# Side chains at the interface of a minibinder and an oxidase-domain protein

The target is a pyridoxamine 5'-phosphate oxidase N-terminal domain-containing protein from the Terrabacteria group, possibly just one domain of it.

Target sequence: MAKMAEEVIKAIGEYKPALVATADKNGMPNVSLKGSLRLLDDERVVFVNLRSPRTVKNLQENPFISATAFDPATRKGWRVWGKAEIVTSGALFEKFKKEYAERGTINHVIIINVDEALAF

The site includes target strand residues N30 to K34, the following loop, and the stretch from L50 to T55. Around them lie target E14 to P17, D71 to A73, and E99 to R103.

The binder is a helical protein of 93 residues.

Starting binder: SKEVLIRKIKRAIVFLKVLIRNPEVPEKDKRRARSLLKKLQEKLEKVKKQEEVGEKEEKEIEKIIDKAYKLVDDDNSVFIQDFLYQMIKEAYQ

The two are predicted to dock like this:
């Protein structure tokens, strides 16, 4: 894992929603919007699974993940690359389960352990 | 800054409008989206009239924006295309 630069941390807070890319064990890709994606700390980003069965299936087989968001008007944004950790219990999971209770039951919280990041 | 906040509000408004018109989005989520859209439209007009926006008001607006984006965490790629298209149109103003 690598600590994200301050400019990346700021950008992740400013530019949403994020596009998230995953792939299965054979390399078949998937891209989707993750509106819950946000900074967890200076090395990690987090999002939840509400209706993302392909994303979760991919990450169970292949932990590599990338995410991005940007504003086309200014062409500013961010990118991260890392490895996913699927969380199904514990304090962090229960916090998100409560946050999303009115939307439905979440079964997974996805942590991205960041290997590389940039702001542009 | 005020200009950054206005862009963030406008982006969330585009997102909510796309969500509301998507036939695959549950009606419960569309009702939530319509409520948030009304709030953000009101906030946008208020912010445009102000010279500056206070820290408390900015945090309140950002909480509404966060609620809007939390309505989508799914694998629906058709939604991505519509959202990106509308964001590009907004950028041509």
């Amino acid at each position: 894992m690598a600590k994200m630069a301050e400019e990346v941390i700021k950008a992740i807070g400013e530019y949403k929603p994020a596009l998230v890319a995953t792939a299965d064990k054979n390399g078949m890709p998937n891209v989707s919007l993750k509106g819950s994606l946000r900074l967890l700390d200076d090395e990690r980003v987090v999002f939840v699974n509400l209706r993302s069965p392909r994303t979760v299936k991919n990450l169970q087989e292949n932990p590599f993940i990338s995410a991005t968001a940007f504003d086309p008007a200014t062409r500013k944004g961010w990118r991260v690359w890392g490895k996913a950790e699927i969380v199904t219990s514990g304090a962090l999971f229960e916090k998100f389960k409560k946050e999303y209770a009115e939307r439905g039951t979440i079964n997974h919280v996805i942590i991205i352990n960041v290997d590389e990041a940039l702001a542009f | 800054s005020k200009e950054v906040l206005i862009r963030k509000i406008k982006r969330a408004i585009v997102f909510l409008k796309v969500l509301i018109r998507n036939p695959e989005v549950p009606e419960k989520d569309k009702r939530r989206a319509r409520s948030l859209l009304k709030k953000l439209q009101e906030k946008l007009e208020k912010v445009k009239k102000q010279e500056e926006v206070g820290e408390k008001e900015e945090k309140e607006i950002e909480k509404i924006i966060d609620k809007a984006y939390k309505l989508v965490d799914d694998d629906n790629s058709v939604f991505i295309q519509d959202f990106l298209y509308q964001m590009i149109k907004e950028a041509y103003q």

Nothing here is assayed: all structures and effects on binding are a model's predictions. Each step changes the reference, meaning the best design so far, and is compared with it. Target residues are labelled as such, and all others belong to the binder.

## Step 1: R to Q at position 32, I to L at position 88

Q: Should I expect Q32 and L88 to boost binding?

A: No, expect no change. On helix 2, R32 hydrogen-bonds to the backbone of target E102 but lies against the similarly charged target R103. Q32 keeps neither contact, so the lost bond and relieved repulsion may cancel. On helix 4, both I88 and L88 only graze target P72. The starting design remains the reference.

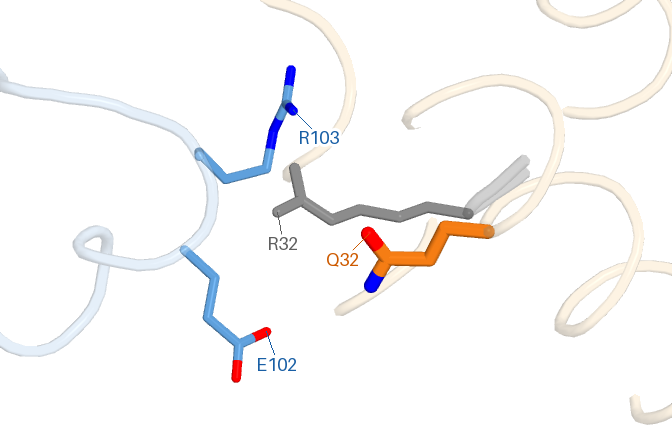
R to Q at position 32, with the old side chain gray, the new one orange, and target E102 and R103 blue. Here and below, any dashes link polar atoms that lie close in one sampled model; the text follows the consensus of the predictions, so the two can differ.

## Step 2: S to K at position 35, D to E at position 75

Q: Is the variant with K35 and E75 better, worse or tied?

A: A predicted tie. Position 35 has no lasting target contact either way. D75, in the loop between helices 3 and 4, hydrogen-bonds to target N30, S32 and T55 and pairs with target K34. The longer E75 loses the bonds to target N30, S32 and K34 but still engages target T55 and the backbone of target R54, which may suffice. Neither change is kept.

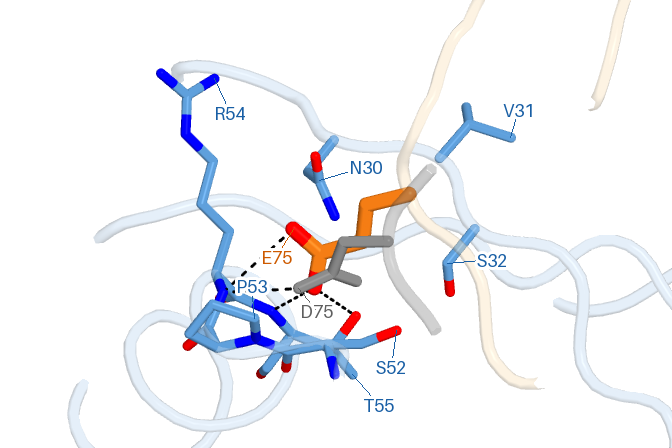
D to E at position 75, with target N30, S32, S52, R54 and T55.

## Step 3: R to H at position 11, D to H at position 73

Q: Can I introduce H11 and H73 without losing binding?

A: No, binding is predicted to drop. In the loop, D73 hydrogen-bonds with target G35, S36, R51 and S52, whereas H73 merely rests against target R51. A bulky ring probably fits this polar niche poorly. On helix 1, H11 also gives up a salt bridge to target D71, so either change may contribute. The reference stands.

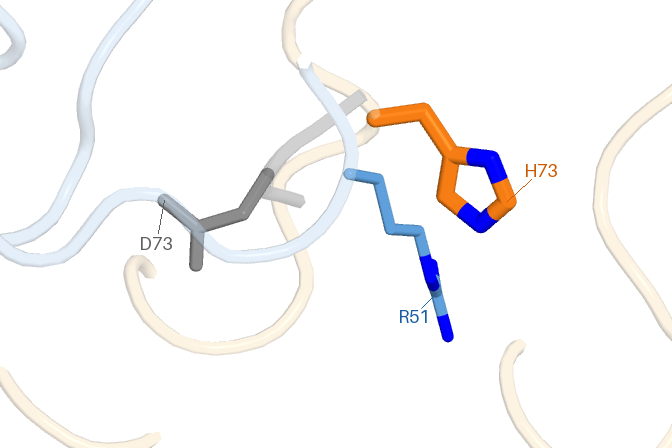
D to H at position 73 beside target R51, with the old binder overlaid on the new pose.

## Step 4: D to Q at position 73, D to W at position 75

Q: With Q73 and W75, is binding increased, decreased or unchanged?

A: Decreased, in the model. The two aspartates' network shrinks to a hydrogen bond from Q73 to target R51, which W75 only brushes. V72 also loses its backbone bond to target G35. Removing both charges while adding a large ring plausibly unseats the loop. Both changes are dropped.

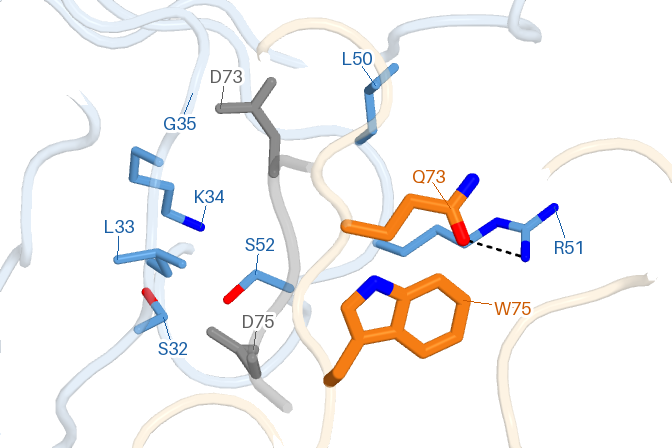
D to Q at position 73 and D to W at position 75, with target S32 to G35 and L50 to S52.

## Step 5: F to W at position 15, D to H at position 75

Q: Do W15 and H75 impair binding?

A: Yes, predicted binding is impaired. On helix 1, W15 keeps the contact with target P17 and adds target L33. H75 bonds to target R51 but abandons target R54 and T55. Backbone amides near the start of a helix welcome a carboxylate, so losing the acid is the likelier cause. The reference stays.

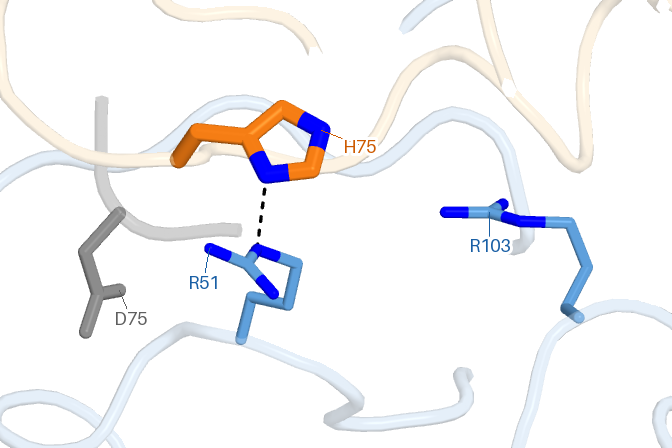
D to H at position 75 with target R51 and R103, the old binder overlaid on the new pose.

## Step 6: D to R at position 74, D to H at position 75

Q: Should I expect R74 and H75 to strengthen binding?

A: No, expect a large decline. The model cannot place this variant reliably, so its contacts are unknown. In the reference, D74 forms a salt bridge with target R51 and D75 with target K34. Removing both acids and bringing a positive charge to this basic patch may turn attraction into repulsion. Neither change is kept.

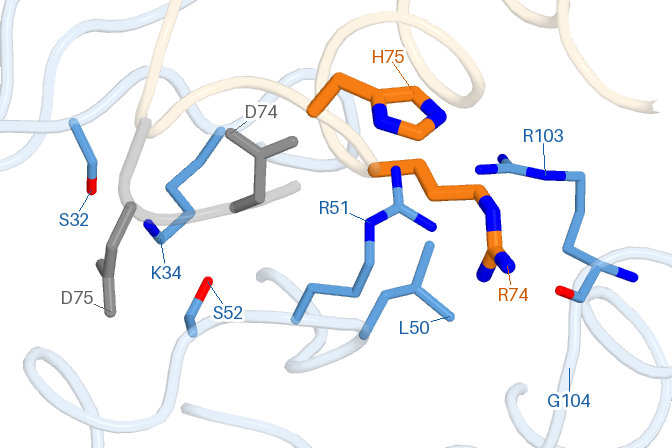
D to R at position 74 and D to H at position 75, overlaid on the reference pose near target K34, R51 and R103.

## Step 7: R to T at position 11, R to V at position 32

Q: Which label fits T11 with V32: better, worse or tie?

A: Tie, as computed. R11 bonds to target D71 and the backbone of target E14 and K16, while the short T11 only skims target K16 and P17. V32 lets go of target E102 and R103. Both arginines seem dispensable, perhaps helped by a new salt bridge from R7 to target E14. The reference is unchanged.

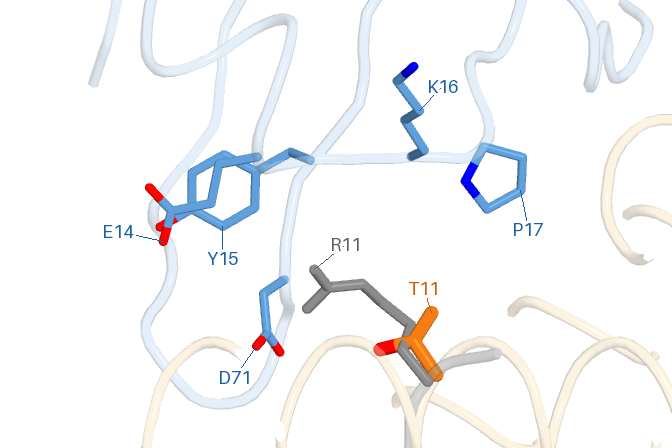
R to T at position 11, with target E14 to P17 and D71.

## Step 8: R to K at position 32, D to L at position 74

Q: Can I use K32 and L74 without worrying about binding?

A: Yes, binding is expected to hold steady. K32 forms a salt bridge with target E102. L74 loses the bridge to target R51, and its backbone bonds to target L33 instead of target K34. Position 74 apparently can do without an acid, although K32 could be compensating. The reference stands.

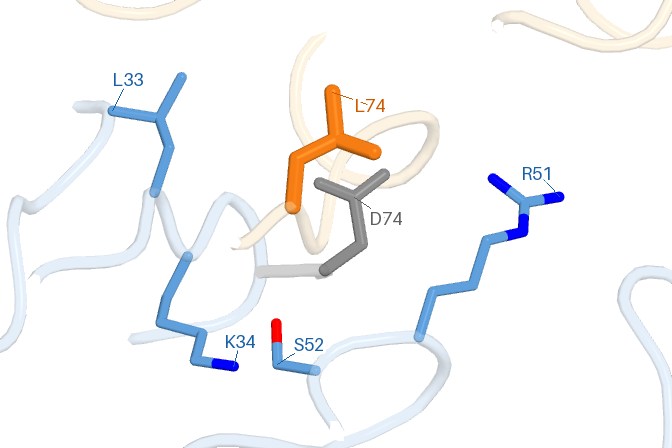
D to L at position 74, with target L33, K34, R51 and S52.

## Step 9: D to T at position 74, D to E at position 75

Q: Do T74 and E75 leave binding increased, decreased or unchanged?

A: Increased, by prediction. T74 trades the salt bridge with target R51 for a backbone bond to target L33. E75 loses target K34 but bonds to target N30, T55 and the backbone of target R54. Threonine favors extended backbones, which may suit pairing with a strand. Yet L74 makes the same bond in a tied variant, and E75 also appears in a tie, so neither earns sole credit. This variant becomes the reference.

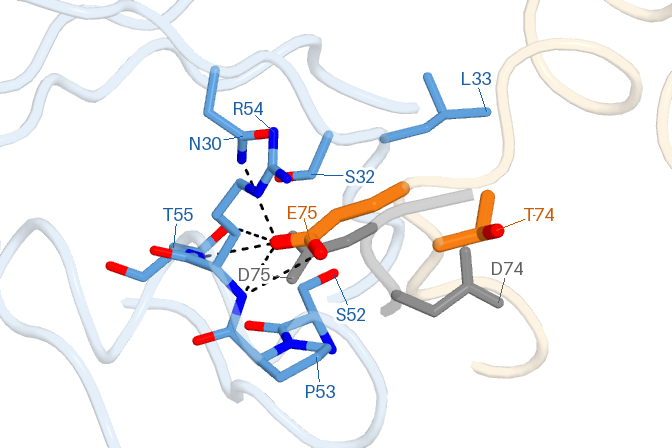
D to T at position 74 and D to E at position 75, with target N30, L33, R54 and T55.

## Step 10: V to T at position 4, R to V at position 32

Q: Do T4 and V32 weaken binding?

A: No, modelled binding is left intact. On helix 1, V4 and the similarly sized T4 both just reach target E14. V32 gives up the salt bridge that R32 now makes with target E102, suggesting that this pairing adds little. Neither change is carried forward.

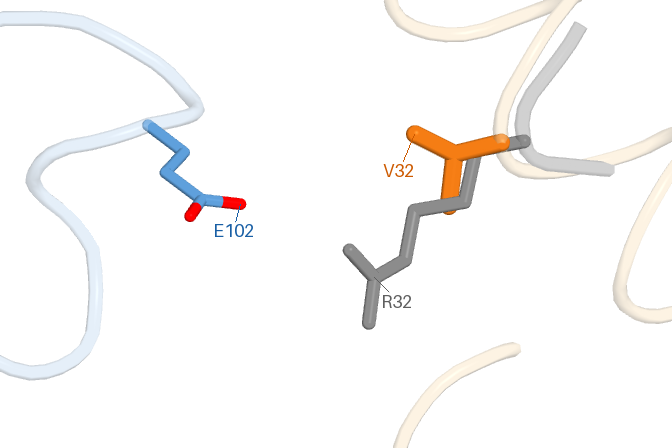
R to V at position 32, with target E102.

## Step 11: V to T at position 4, R to T at position 11

Q: Should I expect a boost from T4 and T11?

A: No, expect about the same binding. T4 settles against target E14, while T11 loses the arginine's contacts with target E14, Y15 and D71. R7 now leans on target D71 and may partly fill in. The reference stays.

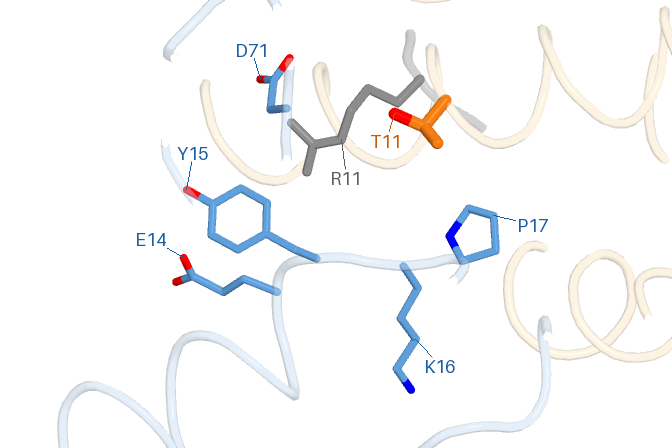
R to T at position 11, near target E14, Y15, K16, P17 and D71.

## Step 12: R to T at position 11, R to V at position 32

Q: On the current reference, is T11 with V32 better, worse or tied?

A: A predicted tie, as in step 7. The arginines' salt bridges to target D71 and E102 disappear, while R7 gains contacts with target E14, Y15 and D71. Surface charge pairs compete with water, which may explain why these are cheap to lose. The pair is not kept.

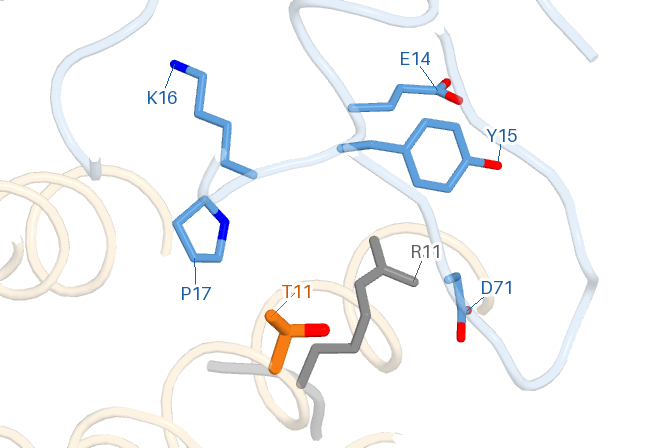
R to T at position 11, shown with target D71 and E14 to P17.

## Step 13: D to Y at position 66, V to N at position 72

Q: Can I adopt Y66 and N72 without losing binding?

A: No, a drop is predicted. On helix 3, Y66 exchanges a salt bridge with target K16 for hydrogen bonds and packing with target R38 and E99. In the loop, N72 keeps the backbone bond to target G35 and adds a bond to target R51, but loses valine's contact with target L33. The new polar contacts may not repay the lost nonpolar one, though the changes are not separated. Both are dropped.

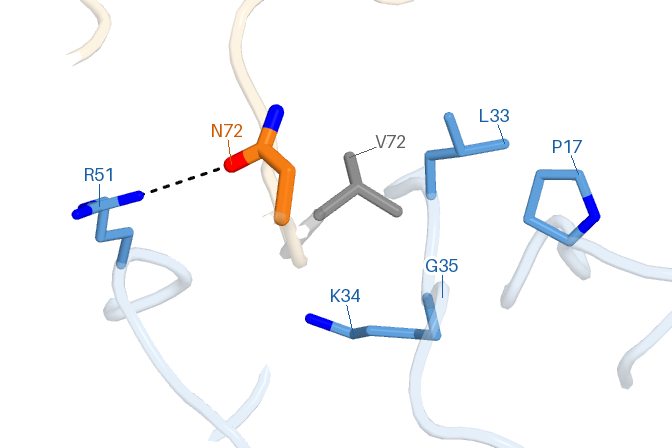
V to N at position 72, with target P17, L33, G35 and R51.

## Step 14: K to R at position 8, R to T at position 11, K to E at position 67, F to L at position 79

Q: With R8, T11, E67 and L79, is binding increased, decreased or unchanged?

A: Increased, in the model. R8 loosens the contact with target E14, T11 gives up target D71, and L79 leaves target L33, which F15 now touches. Position 67 has no lasting contact before or after. K70 loses its salt bridge to target E99 but gains that residue's backbone and rests on target R103. These contacts do not explain the gain. All four changes enter the reference.

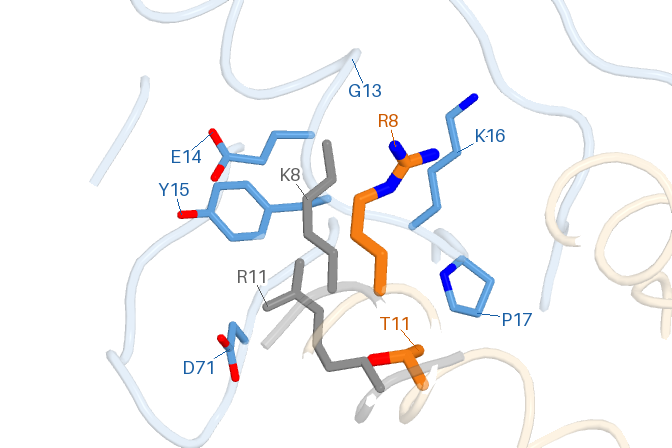
K to R at position 8 and R to T at position 11, with target G13 to P17 and D71.

## Step 15: F to L at position 15, R to V at position 32

Q: Do L15 and V32 impair binding?

A: No, they improve predicted binding. L15 has only a light touch on target L33, where F15 sits more firmly. V32 replaces a positive charge near target R103 with a nonpolar contact. Relief of repulsion is plausible, but earlier variants with V32 tie, so any benefit may depend on context or come from L15. Both join the reference.

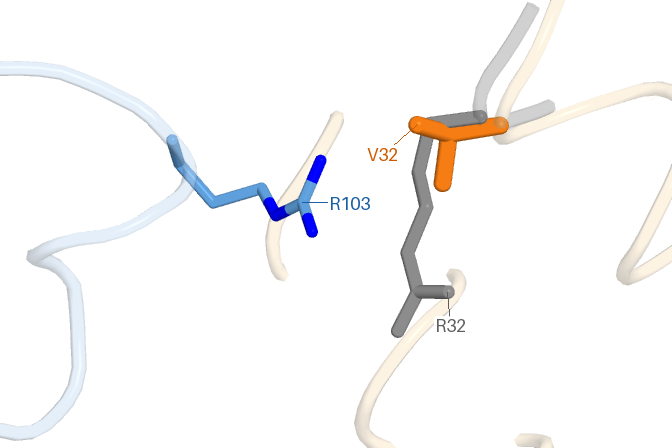
R to V at position 32, with target R103.

## Step 16: R to K at position 7, I to K at position 80

Q: Should I expect K7 and K80 to boost binding?

A: No, expect a decline. On helix 1, K7 keeps the salt bridge to target D71 but loses that to target E14. On helix 4, K80 lies on target S32 and L33, as I80 does, and adds a bond to the backbone of target V31. Holding a charge against this largely nonpolar strand may cost more than that bond returns. The reference stands.

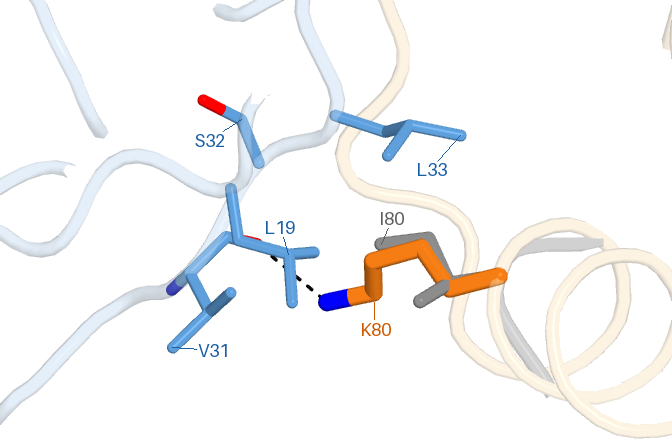
I to K at position 80, with target L19, V31, S32 and L33.

## Step 17: R to Y at position 7, Y to M at position 69

Q: Is the variant with Y7 and M69 better, worse or tied?

A: Better, as computed. Y7 gives up salt bridges to target E14 and D71 and lies against target Y15 and D71. On helix 3, M69 loses a bond to the backbone of target K16 but still covers target K16, P17 and G35. Aromatic packing or methionine's flexible fit could be responsible. This variant becomes the reference.

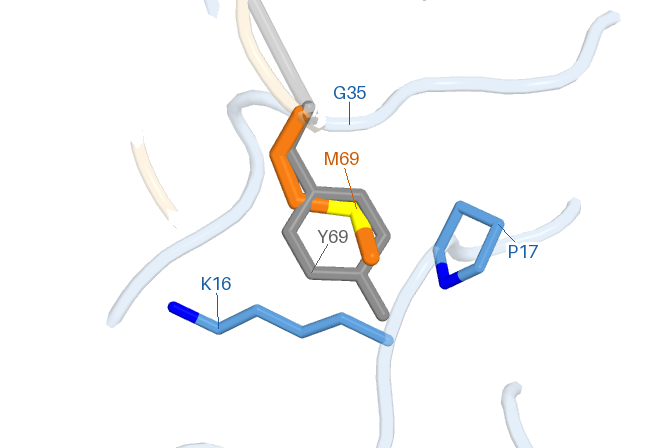
Y to M at position 69, with target K16, P17 and G35.

## Step 18: V to T at position 4, M to Y at position 69, V to K at position 78, Q to E at position 86

Q: Can I bring in T4, Y69, K78 and E86 without losing binding?

A: No, binding is expected to fall. T4 keeps the contact with target E14, Y69 restores the bond to the backbone of target K16, and positions 78 and 86 on helix 4 stay unengaged. The contacts do not explain the loss. It fits a preference for M69, but the other changes could act indirectly. None is kept.

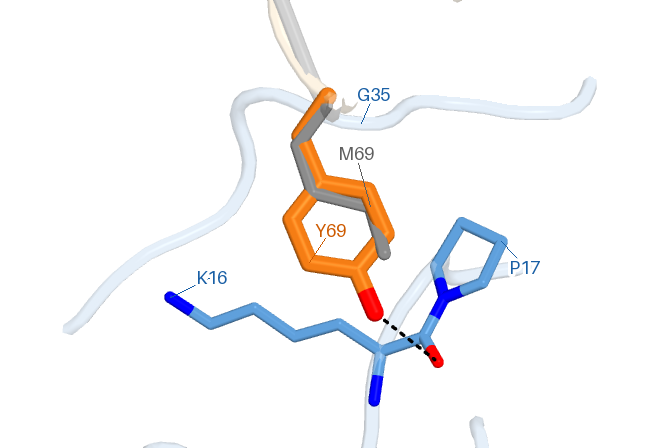
M to Y at position 69, with target K16, P17 and G35.

## What this target wants from a binder

The best design comes from step 17, with a confidently modelled interface and far better predicted binding than the start. It carries Y7, R8, T11, L15, V32, E67, M69, T74, E75 and L79.

Final binder: SKEVLIYRIKTAIVLLKVLIRNPEVPEKDKRVARSLLKKLQEKLEKVKKQEEVGEKEEKEIEKIIDEAMKLVDTENSVLIQDFLYQMIKEAYQ

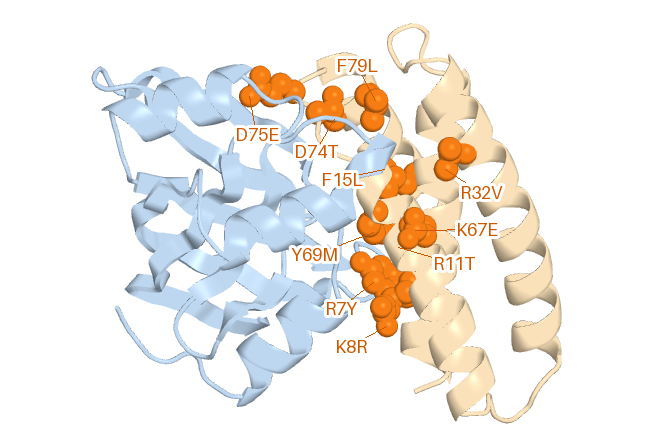
The final complex, with the target pale blue, the binder pale orange, and side chains that differ from the start as orange spheres.

The predictions favor an interface centered on the loop at positions 72 to 75. Nonpolar V72 rests on target L33 and bonds to the backbone of target G35. The small acid D73 engages target K34 and L50 to S52. T74 pairs with target L33 through its backbone, and an acid at position 75, here glutamate, meets target N30, R54 and T55.

Around the loop, they favor nonpolar or aromatic side chains: Y7 on target Y15, M69 on target P17, I80 and F83 on target L33, and M87 and A91 on target P72. D29 supplies an acid for target R51 and R103. Positions 29, 83, 87 and 91 are never varied, so their roles rest on modelled contacts alone. Arginines at positions 11 and 32 appear unnecessary.

The predictions disfavor variants that replace D73, put a ring at position 75, make position 72 polar, or place a positive charge at position 74 or 80. Each of these comes paired with another change, so the individual warnings are inferences.